# Side-chain preferences at a nanobody interface with a Treponema HI0074 protein

The surface that the nanobody covers is largely helical, with adjoining loops, and mixes charged side chains with hydrophobic ones. It belongs to an HI0074 family nucleotidyltransferase substrate binding protein from Treponema. Every structure and every effect on binding described here comes from computation, not experiment.

Target sequence: MDNTQNIRWKQRFQNFEKAFLLLKEIVESKDDLSEYEAIVQEGIVQRFEYTFELAWKTLKDKMEFDGISFERISPKYVFKDAYKSKYIDDIDVWIEMTNSRNLMSHTYDSLKLPEILKNIKEEFYPEMLKIYNYFESEI

Starting nanobody: QLQLVESGGGLVQAGGSLRLSCTASGSISDAGWFRQGPGKEREFVAVISTSGGRVYYVDSVKGRFTISRDNAKNTLYLQMNSLKSEDTAVYYCAALSKVNDPRVYWGKGTRVTVSS

Here is the predicted structure of the unmutated complex.
């Protein structure tokens, strides 16, 4: 196993952990994220986007440390290999996170905010917690 | 502590325009405009992401109001066009200091009065 790759994935995990724990605090403080002020709701979406970017890159780095090689580096290709190798158990949610992250870059669509927040609370955050616990167990 | 100072409020006739500004004492992440009309609860008007790539509006102002920001100046703007009497309110600037801090900082507000 390459010591440089071991250092790389653990350093990326440190950044992911900081972002994730702050997201965890705000998501877990309310049963319904629509109860937050609108500026906090946008802040949750931005925190999710940032945390998701760190999650899939940490996953890529961990898999490379474990000996997996990638011909193409993108979230969807990483998730396909991660599912096959049992790093994640619900590939559909990770693909949906990718699709939602792309939609989050669009402007002027206030109708999407309630749907995105519901998905973050009910689907995306629970999967993030699972991968966080996996990374923490591997440290 | 982050401080926010609004300016640009005033009296304007229906159909007119105003531009509100909000200057922050330091860097801000997500930010927005809220308003409180006479006898009403405070409502959100517009919010904007840190980069400016995502914006959200309350339905009643879509197509008439534009939120923008200048991060080099720590300044948030609200361009208000085609103003209506129901837009009469005290307008508040609000911001988060960083992406992962849920504390909302509020300005003291600037009054906008739309006469018919």
């Amino acid at each position: 196993m390459d010591n440089t790759q071991n250092i790389r994935w653990k350093q990326r995990f440190q950044n992911f952990e900081k972002a994730f724990l702050l997201l965890k605090e705000i998501v877990e403080s309310k049963d319904d994220l629509s109860e937050y002020e609108a500026i906090v709701q946008e802040g949750i979406v931005q925190r999710f986007e940032y945390t998701f970017e760190l999650a899939w890159k940490t996953l890529k780095d961990k898999m490379e440390f474990d000996g997996i090689s990638f011909e193409r580096i993108s979230p969807k290709y990483v998730f396909k290999d991660a599912y096959k190798s049992k790093y994640i158990d619900d590939i559909d949610v990770w693909i949906e996170m990718t699709n939602s992250r792309n939609l989050m870059s669009h402007t002027y669509d206030s109708l999407k905010l309630p749907e995105i927040l519901k998905n973050i609370k009910e689907e995306f955050y629970p999967e993030m917690l699972k991968i966080y616990n996996y990374f923490e167990s591997e440290i | 502590q982050l401080q926010l100072v609004e300016s640009g409020g005033g009296l304007v006739q229906a159909g007119g325009s105003l531009r509100l500004s909000c200057t922050a004492s330091g860097s801000i992440s997500d930010a927005g405009w809220f308003r409180q009309g006479p006898g009403k609860e405070r409502e959100f008007v517009a919010v904007i992401s840190t980069s400016g790539g995502r914006v959200y509006y309350v339905d009643s102002v879509k197509g008439r109001f534009t939120i923008s920001r200048d991060n080099a100046k720590n300044t948030l703007y609200l361009q208000m066009n085609s103003l209506k009497s129901e837009d009469t309110a005290v307008y508040y600037c609000a911001a988060l200091s960083k992406v992962n801090d849920p504390r909302v900082y509020w300005g003291k507000g600037t009054r906008v009065t739309v006469s018919s």

Numbering is sequential along each chain and follows no antibody scheme. Each trial alters the best binder so far, the incumbent, and is compared with it.

## Around target Glu42

The first trial combines Asp30 to Asn with Ser97 to Val. Asp30 lies against the like-charged target Glu42, while Ser97 has no steady partner. Predicted affinity rises, and both substitutions are kept. Asn30 hydrogen-bonds to target Gln46 and the backbone of target Ile39, whereas Val97 makes no lasting contact. Relief of charge repulsion is the likely explanation, although neither substitution is tested alone.

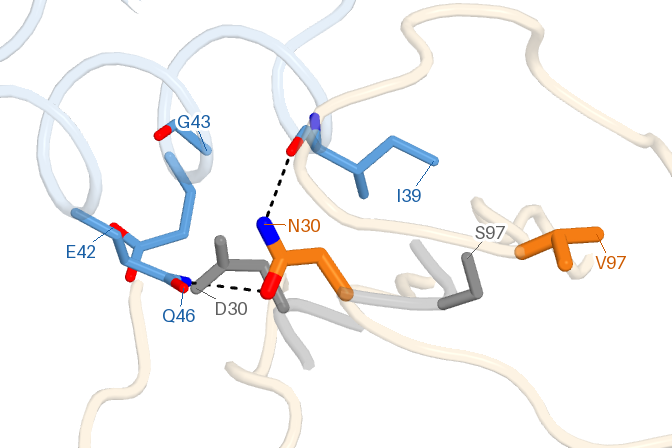
Asp30 to Asn and Ser97 to Val, with old side chains in gray, new ones in orange, and target Ile39, Glu42 and Gln46 in blue. Throughout, dashed lines are the polar contacts of just the one model drawn; the text goes by what most predictions agree on, which may be fewer bonds.

Tyr56 to Trp enlarges a ring that rests on target Tyr108 and Leu113. Modelled in the complex, the variant appears to bind more strongly and becomes the incumbent. Trp56 hydrogen-bonds to target Glu42 and spreads across target Asp109, Ser110, Lys112, Leu113 and Ile116. The indole probably suits this site by combining a broad face with a hydrogen-bond donor.

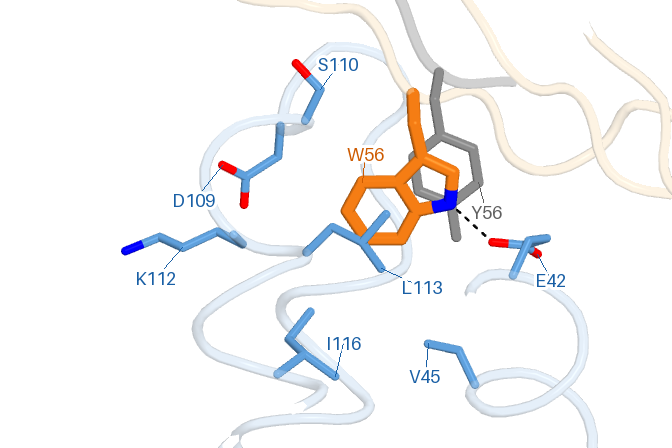
Tyr56 to Trp, with target Glu42, Asp109, Leu113 and Ile116.

The next trial pairs Arg54 to Ser with Trp56 to Tyr, replacing both that indole and an arginine salt-bridged to target Glu42 and Glu49. Should the pair be adopted, the target is expected to be held far more weakly. No reliable pose emerges, so the lost salt bridges and smaller ring are only suspected causes.

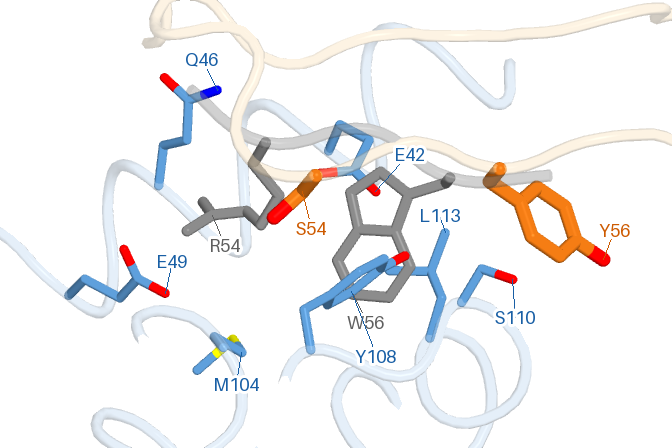
Arg54 to Ser and Trp56 to Tyr, with target Glu42, Glu49 and Leu113.

Arg54 to Asn alters the same bridging residue, alongside Leu96 to Ala, which shortens a side chain lying on target Ile39 and Val40. Computed affinity falls sharply. Asn54 hydrogen-bonds to target Glu49 and the Met104 backbone but offers no charge, and Ala96 only grazes target Ile39. Either loss could be responsible.

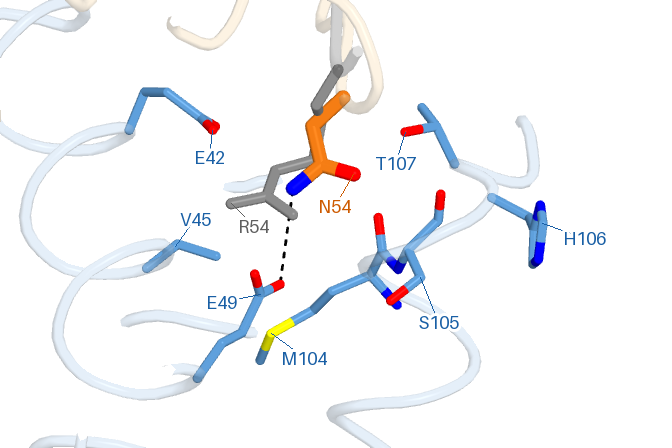
Arg54 to Asn, with target Glu42, Glu49 and Met104.

## Beside target Val40

Pro102 to Asn exchanges a ring that sits against target Val40 for an amide. The modelled variant seems about as good a binder as the incumbent and is not retained. Asn102 hydrogen-bonds to target Arg47, as the binder's Asn100 now does, and these bonds may simply offset the lost packing.

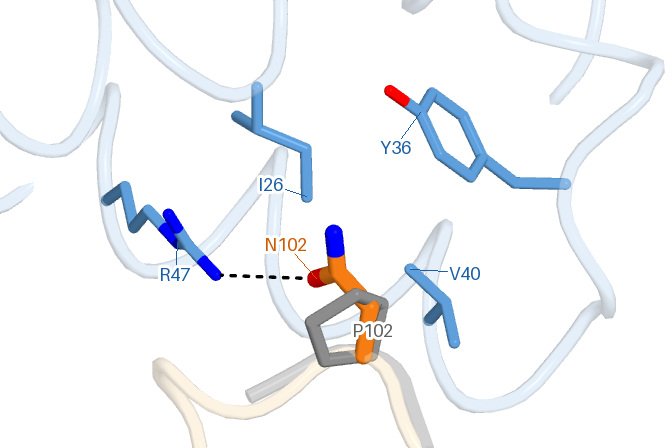
Pro102 to Asn, with target Ile26, Val40 and Arg47.

## The acidic patch and its flanks

Arg54 to Ala trims the side chain bridging target Glu42 and Glu49 to a methyl group. With this substitution, the target is predicted to be held much more loosely. Ala54 scarcely reaches the surface, and the binder's Trp56 loses its hydrogen bond and some packing. The arginine thus appears both to pair with the acids and to steady its neighbour.

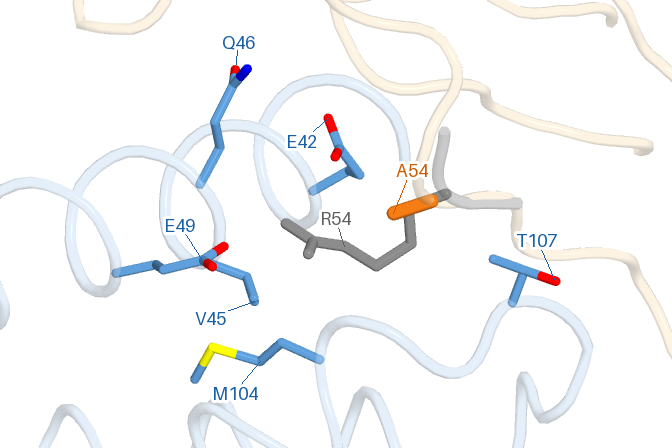
Arg54 to Ala, with target Glu42, Glu49 and Met104.

Val47 to Ser is tried with Trp56 to Tyr. Val47 covers target Ala38, Ile39 and Glu42, while Trp56 links target Glu42 to the Leu113 region. Predicted affinity drops steeply. Ser47 hydrogen-bonds to target Glu42 and Tyr56 touches target Glu42 and Tyr108, but the binder's Arg54 loses its bridge to that glutamate. A new hydrogen bond apparently cannot repay the lost packing and ion pairing.

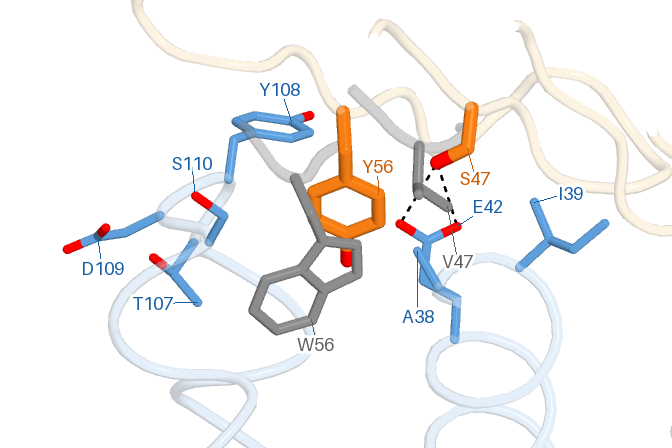
Val47 to Ser and Trp56 to Tyr, with target Ala38, Ile39, Glu42 and Tyr108.

Asn30 to Ile and Trp56 to Leu make two hydrogen-bonding residues aliphatic, the first partnered with target Ile39 and Gln46, the second with target Glu42. In the model, this is a much weaker binder. Ile30 lies on target Ile39, Glu42 and Gly43, and Leu56 reaches only target Tyr108 and Asp109. Hydrophobic contact alone seems insufficient at one or both positions.

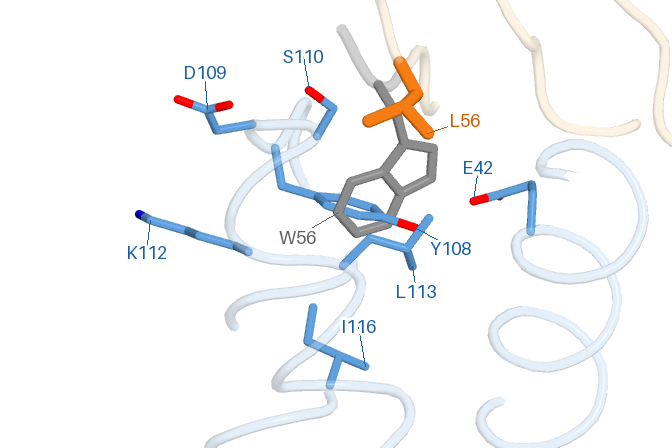
Trp56 to Leu, with target Glu42, Tyr108, Asp109 and Leu113.

Arg54 to Ser, now alone, places a small hydroxyl side chain where arginine meets target Glu42 and Glu49. Were it adopted, the expected hold on the target would be far weaker. The variant cannot be placed with confidence, but the result agrees with a need for a long, positive side chain.

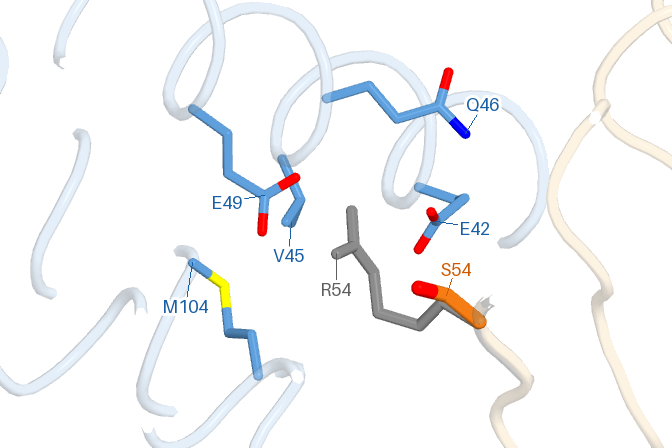
Arg54 to Ser, laid onto the earlier design's pose, with target Glu42 and Glu49.

Asn30 to Asp accompanies Val104 to Ser. Asn30 bonds to target Ile39 and Gln46, and Val104 leans on target Glu37 and Ile39. Computed affinity is far lower. Asp30 again crowds the negative target Glu42, and Ser104 hardly meets target Ile39, so repulsion and lost packing plausibly both contribute.

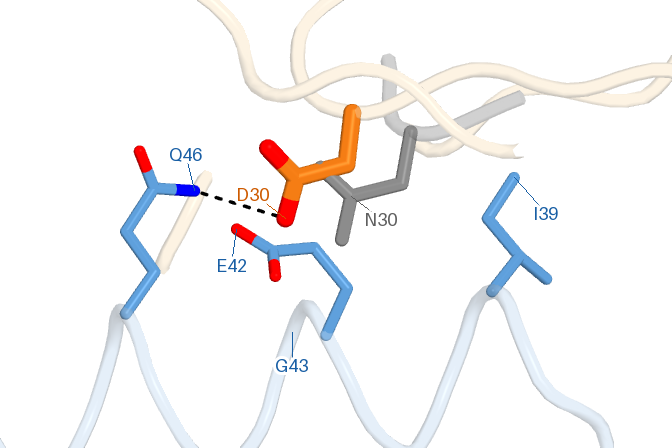
Asn30 to Asp, with target Ile39, Glu42 and Gln46.

Trp56 to Arg puts a positive charge in place of the indole that spans target Glu42 and the Leu113 region. The modelled complex suggests a far weaker binder. Arg56 forms a salt bridge with target Glu42 and touches target Tyr108 and Leu113, yet the binder's Asn30 and Val47 lose packing. Aromatic breadth probably matters more here than charge.

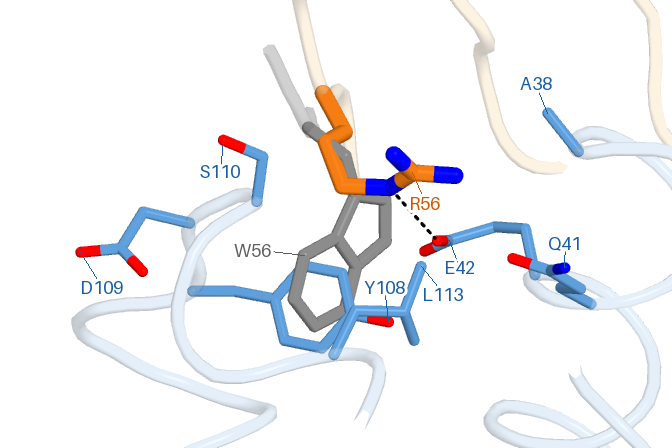
Trp56 to Arg, with target Glu42, Tyr108 and Leu113.

Trp56 to Tyr changes the same indole, together with Pro102 to Asn at the contact with target Val40. Should both be adopted, the predicted grip weakens. Tyr56 keeps a hydrogen bond to target Glu42 but covers less surface, and Asn102 merely brushes target Tyr36 and Val40. Because Pro102 to Asn alone is roughly neutral, the smaller ring is the likelier cause.

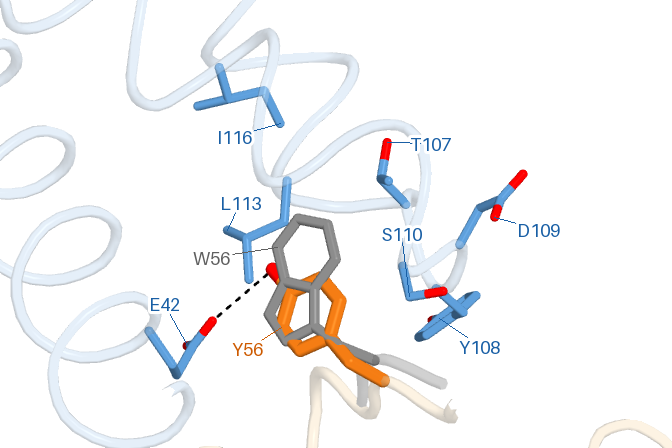
Trp56 to Tyr, with target Glu42, Leu113 and Ile116.

## Between target Leu22 and Arg47

Asn100 to Gly is combined with Pro102 to Asn. Asn100 only skims target Leu22 and Arg47, while Pro102 rests on target Val40. Predicted affinity goes up, and the pair enters the incumbent. The pose shifts, with Asn102 settling against target Leu22 and Ile26 and hydrogen-bonding to target Glu25, Arg47 and the Leu22 backbone. Glycine's flexibility may let the amide reach this site, although Gly100 is not tested separately.

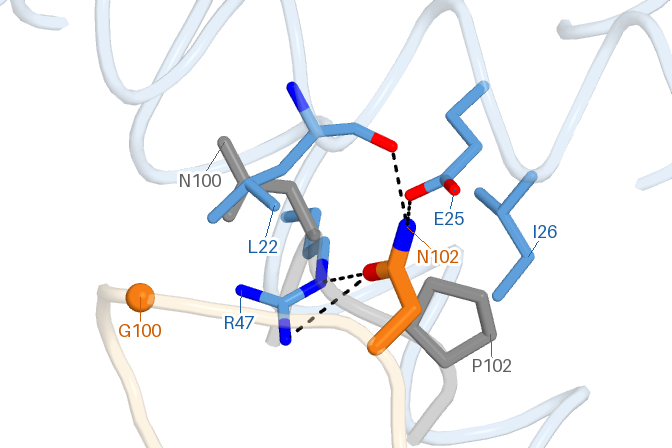
Asn100 to Gly and Pro102 to Asn, the old binder laid onto the new pose, with target Leu22, Glu25, Ile26 and Arg47.

Asn102 to His introduces a ring into that network around target Leu22, Glu25 and Arg47. As modelled, the variant seems a weaker binder. The pose moves again, and His102 keeps contact with target Glu25 and Ile26 but lacks the bonds to target Leu22 and Arg47. The compact amide probably serves these partners more readily.

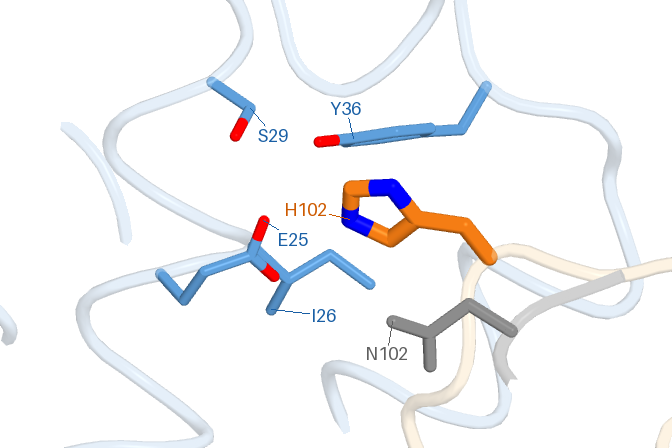
Asn102 to His, the old binder laid onto the new pose, with target Glu25 and Ile26.

## Along the helix from target Ile39 to Tyr50

Asn30 to Tyr enlarges a residue that bonds to the target's Ile39 backbone and fits against its Glu42 and Gln46. If it is adopted, the target is expected to be held far less tightly. There is no dependable pose to explain this, though the ring may be too bulky so near the helix.

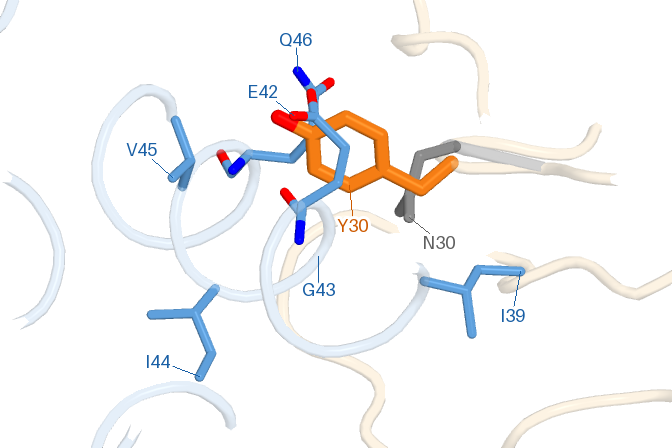
Asn30 to Tyr, laid onto the earlier design's pose, with target Ile39, Glu42 and Gln46.

Ala94 to Arg and Leu96 to His both concern target Ile39, which Ala94 grazes and Leu96 presses against. Computed affinity declines greatly. The pose is too uncertain to assign contacts, but large polar groups would plausibly suit this hydrophobic residue poorly.

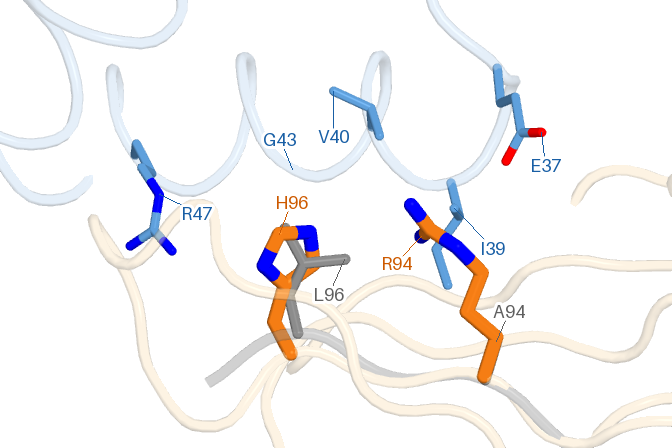
Ala94 to Arg and Leu96 to His, laid onto the earlier design's pose, with target Glu37, Ile39 and Val40.

Lys98 to Ser comes with Asn102 to Pro. Lys98 touches target Tyr50 and bonds through its backbone to target Arg47, while Asn102 links target Leu22, Glu25 and Arg47. Modelled with the target, the variant appears to bind much more weakly. Ser98 has no steady contact, Pro102 lies on target Ile26, Tyr36 and Val40, and the binder's Val97 and Asp101 lose their backbone bonds to target Arg47. Disruption of this polar network is the probable cause.

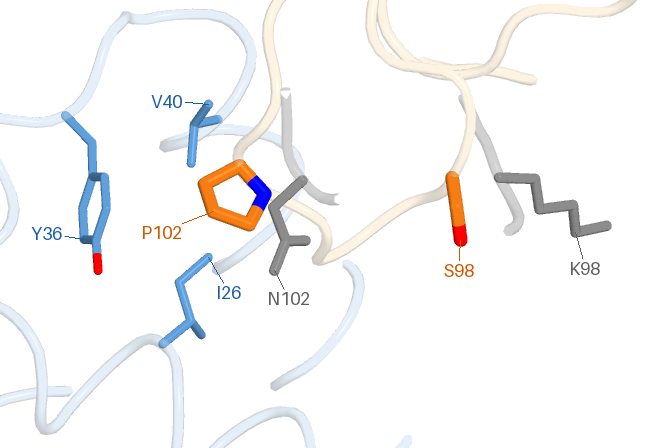
Lys98 to Ser and Asn102 to Pro, the old binder laid onto the new pose, with target Ile26, Tyr36 and Val40.

## The interface as a whole

The best design carries Asn30, Trp56, Val97, Gly100 and Asn102. Its predicted binding is far better than that of the starting nanobody, and its interface is modelled with moderate confidence.

Final nanobody: QLQLVESGGGLVQAGGSLRLSCTASGSISNAGWFRQGPGKEREFVAVISTSGGRVWYVDSVKGRFTISRDNAKNTLYLQMNSLKSEDTAVYYCAALVKVGDNRVYWGKGTRVTVSS

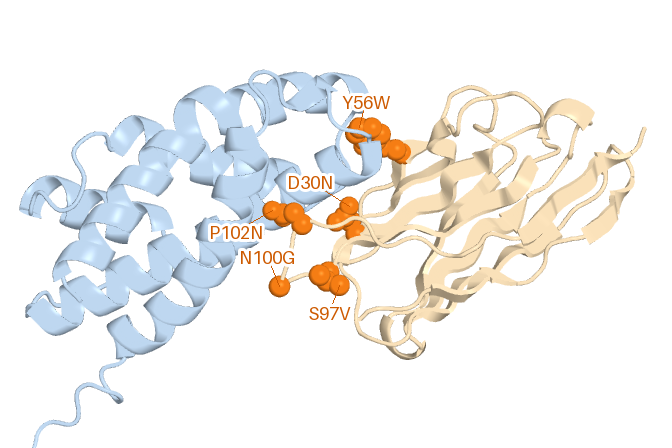
The final complex, with the target in pale blue, the binder in pale orange and side chains that differ from the start as orange spheres.

The predictions favor a binder with Arg54 spanning target Glu42 and Glu49, a broad aromatic Trp56 against target Leu113, and a compact, neutral Asn30 at the backbone of target Ile39. They also favor Asn102 together with Gly100, in a loop whose backbone engages target Arg47. Hydrophobic Val47, Leu96 and Val104 appear to suit target Ile39, although that evidence comes only from paired substitutions. On the same predictions, a binder should avoid short, neutral residues at position 54, Tyr, Leu or Arg at 56, acidic or bulky residues at 30, and polar replacements in the hydrophobic cluster around target Ile39.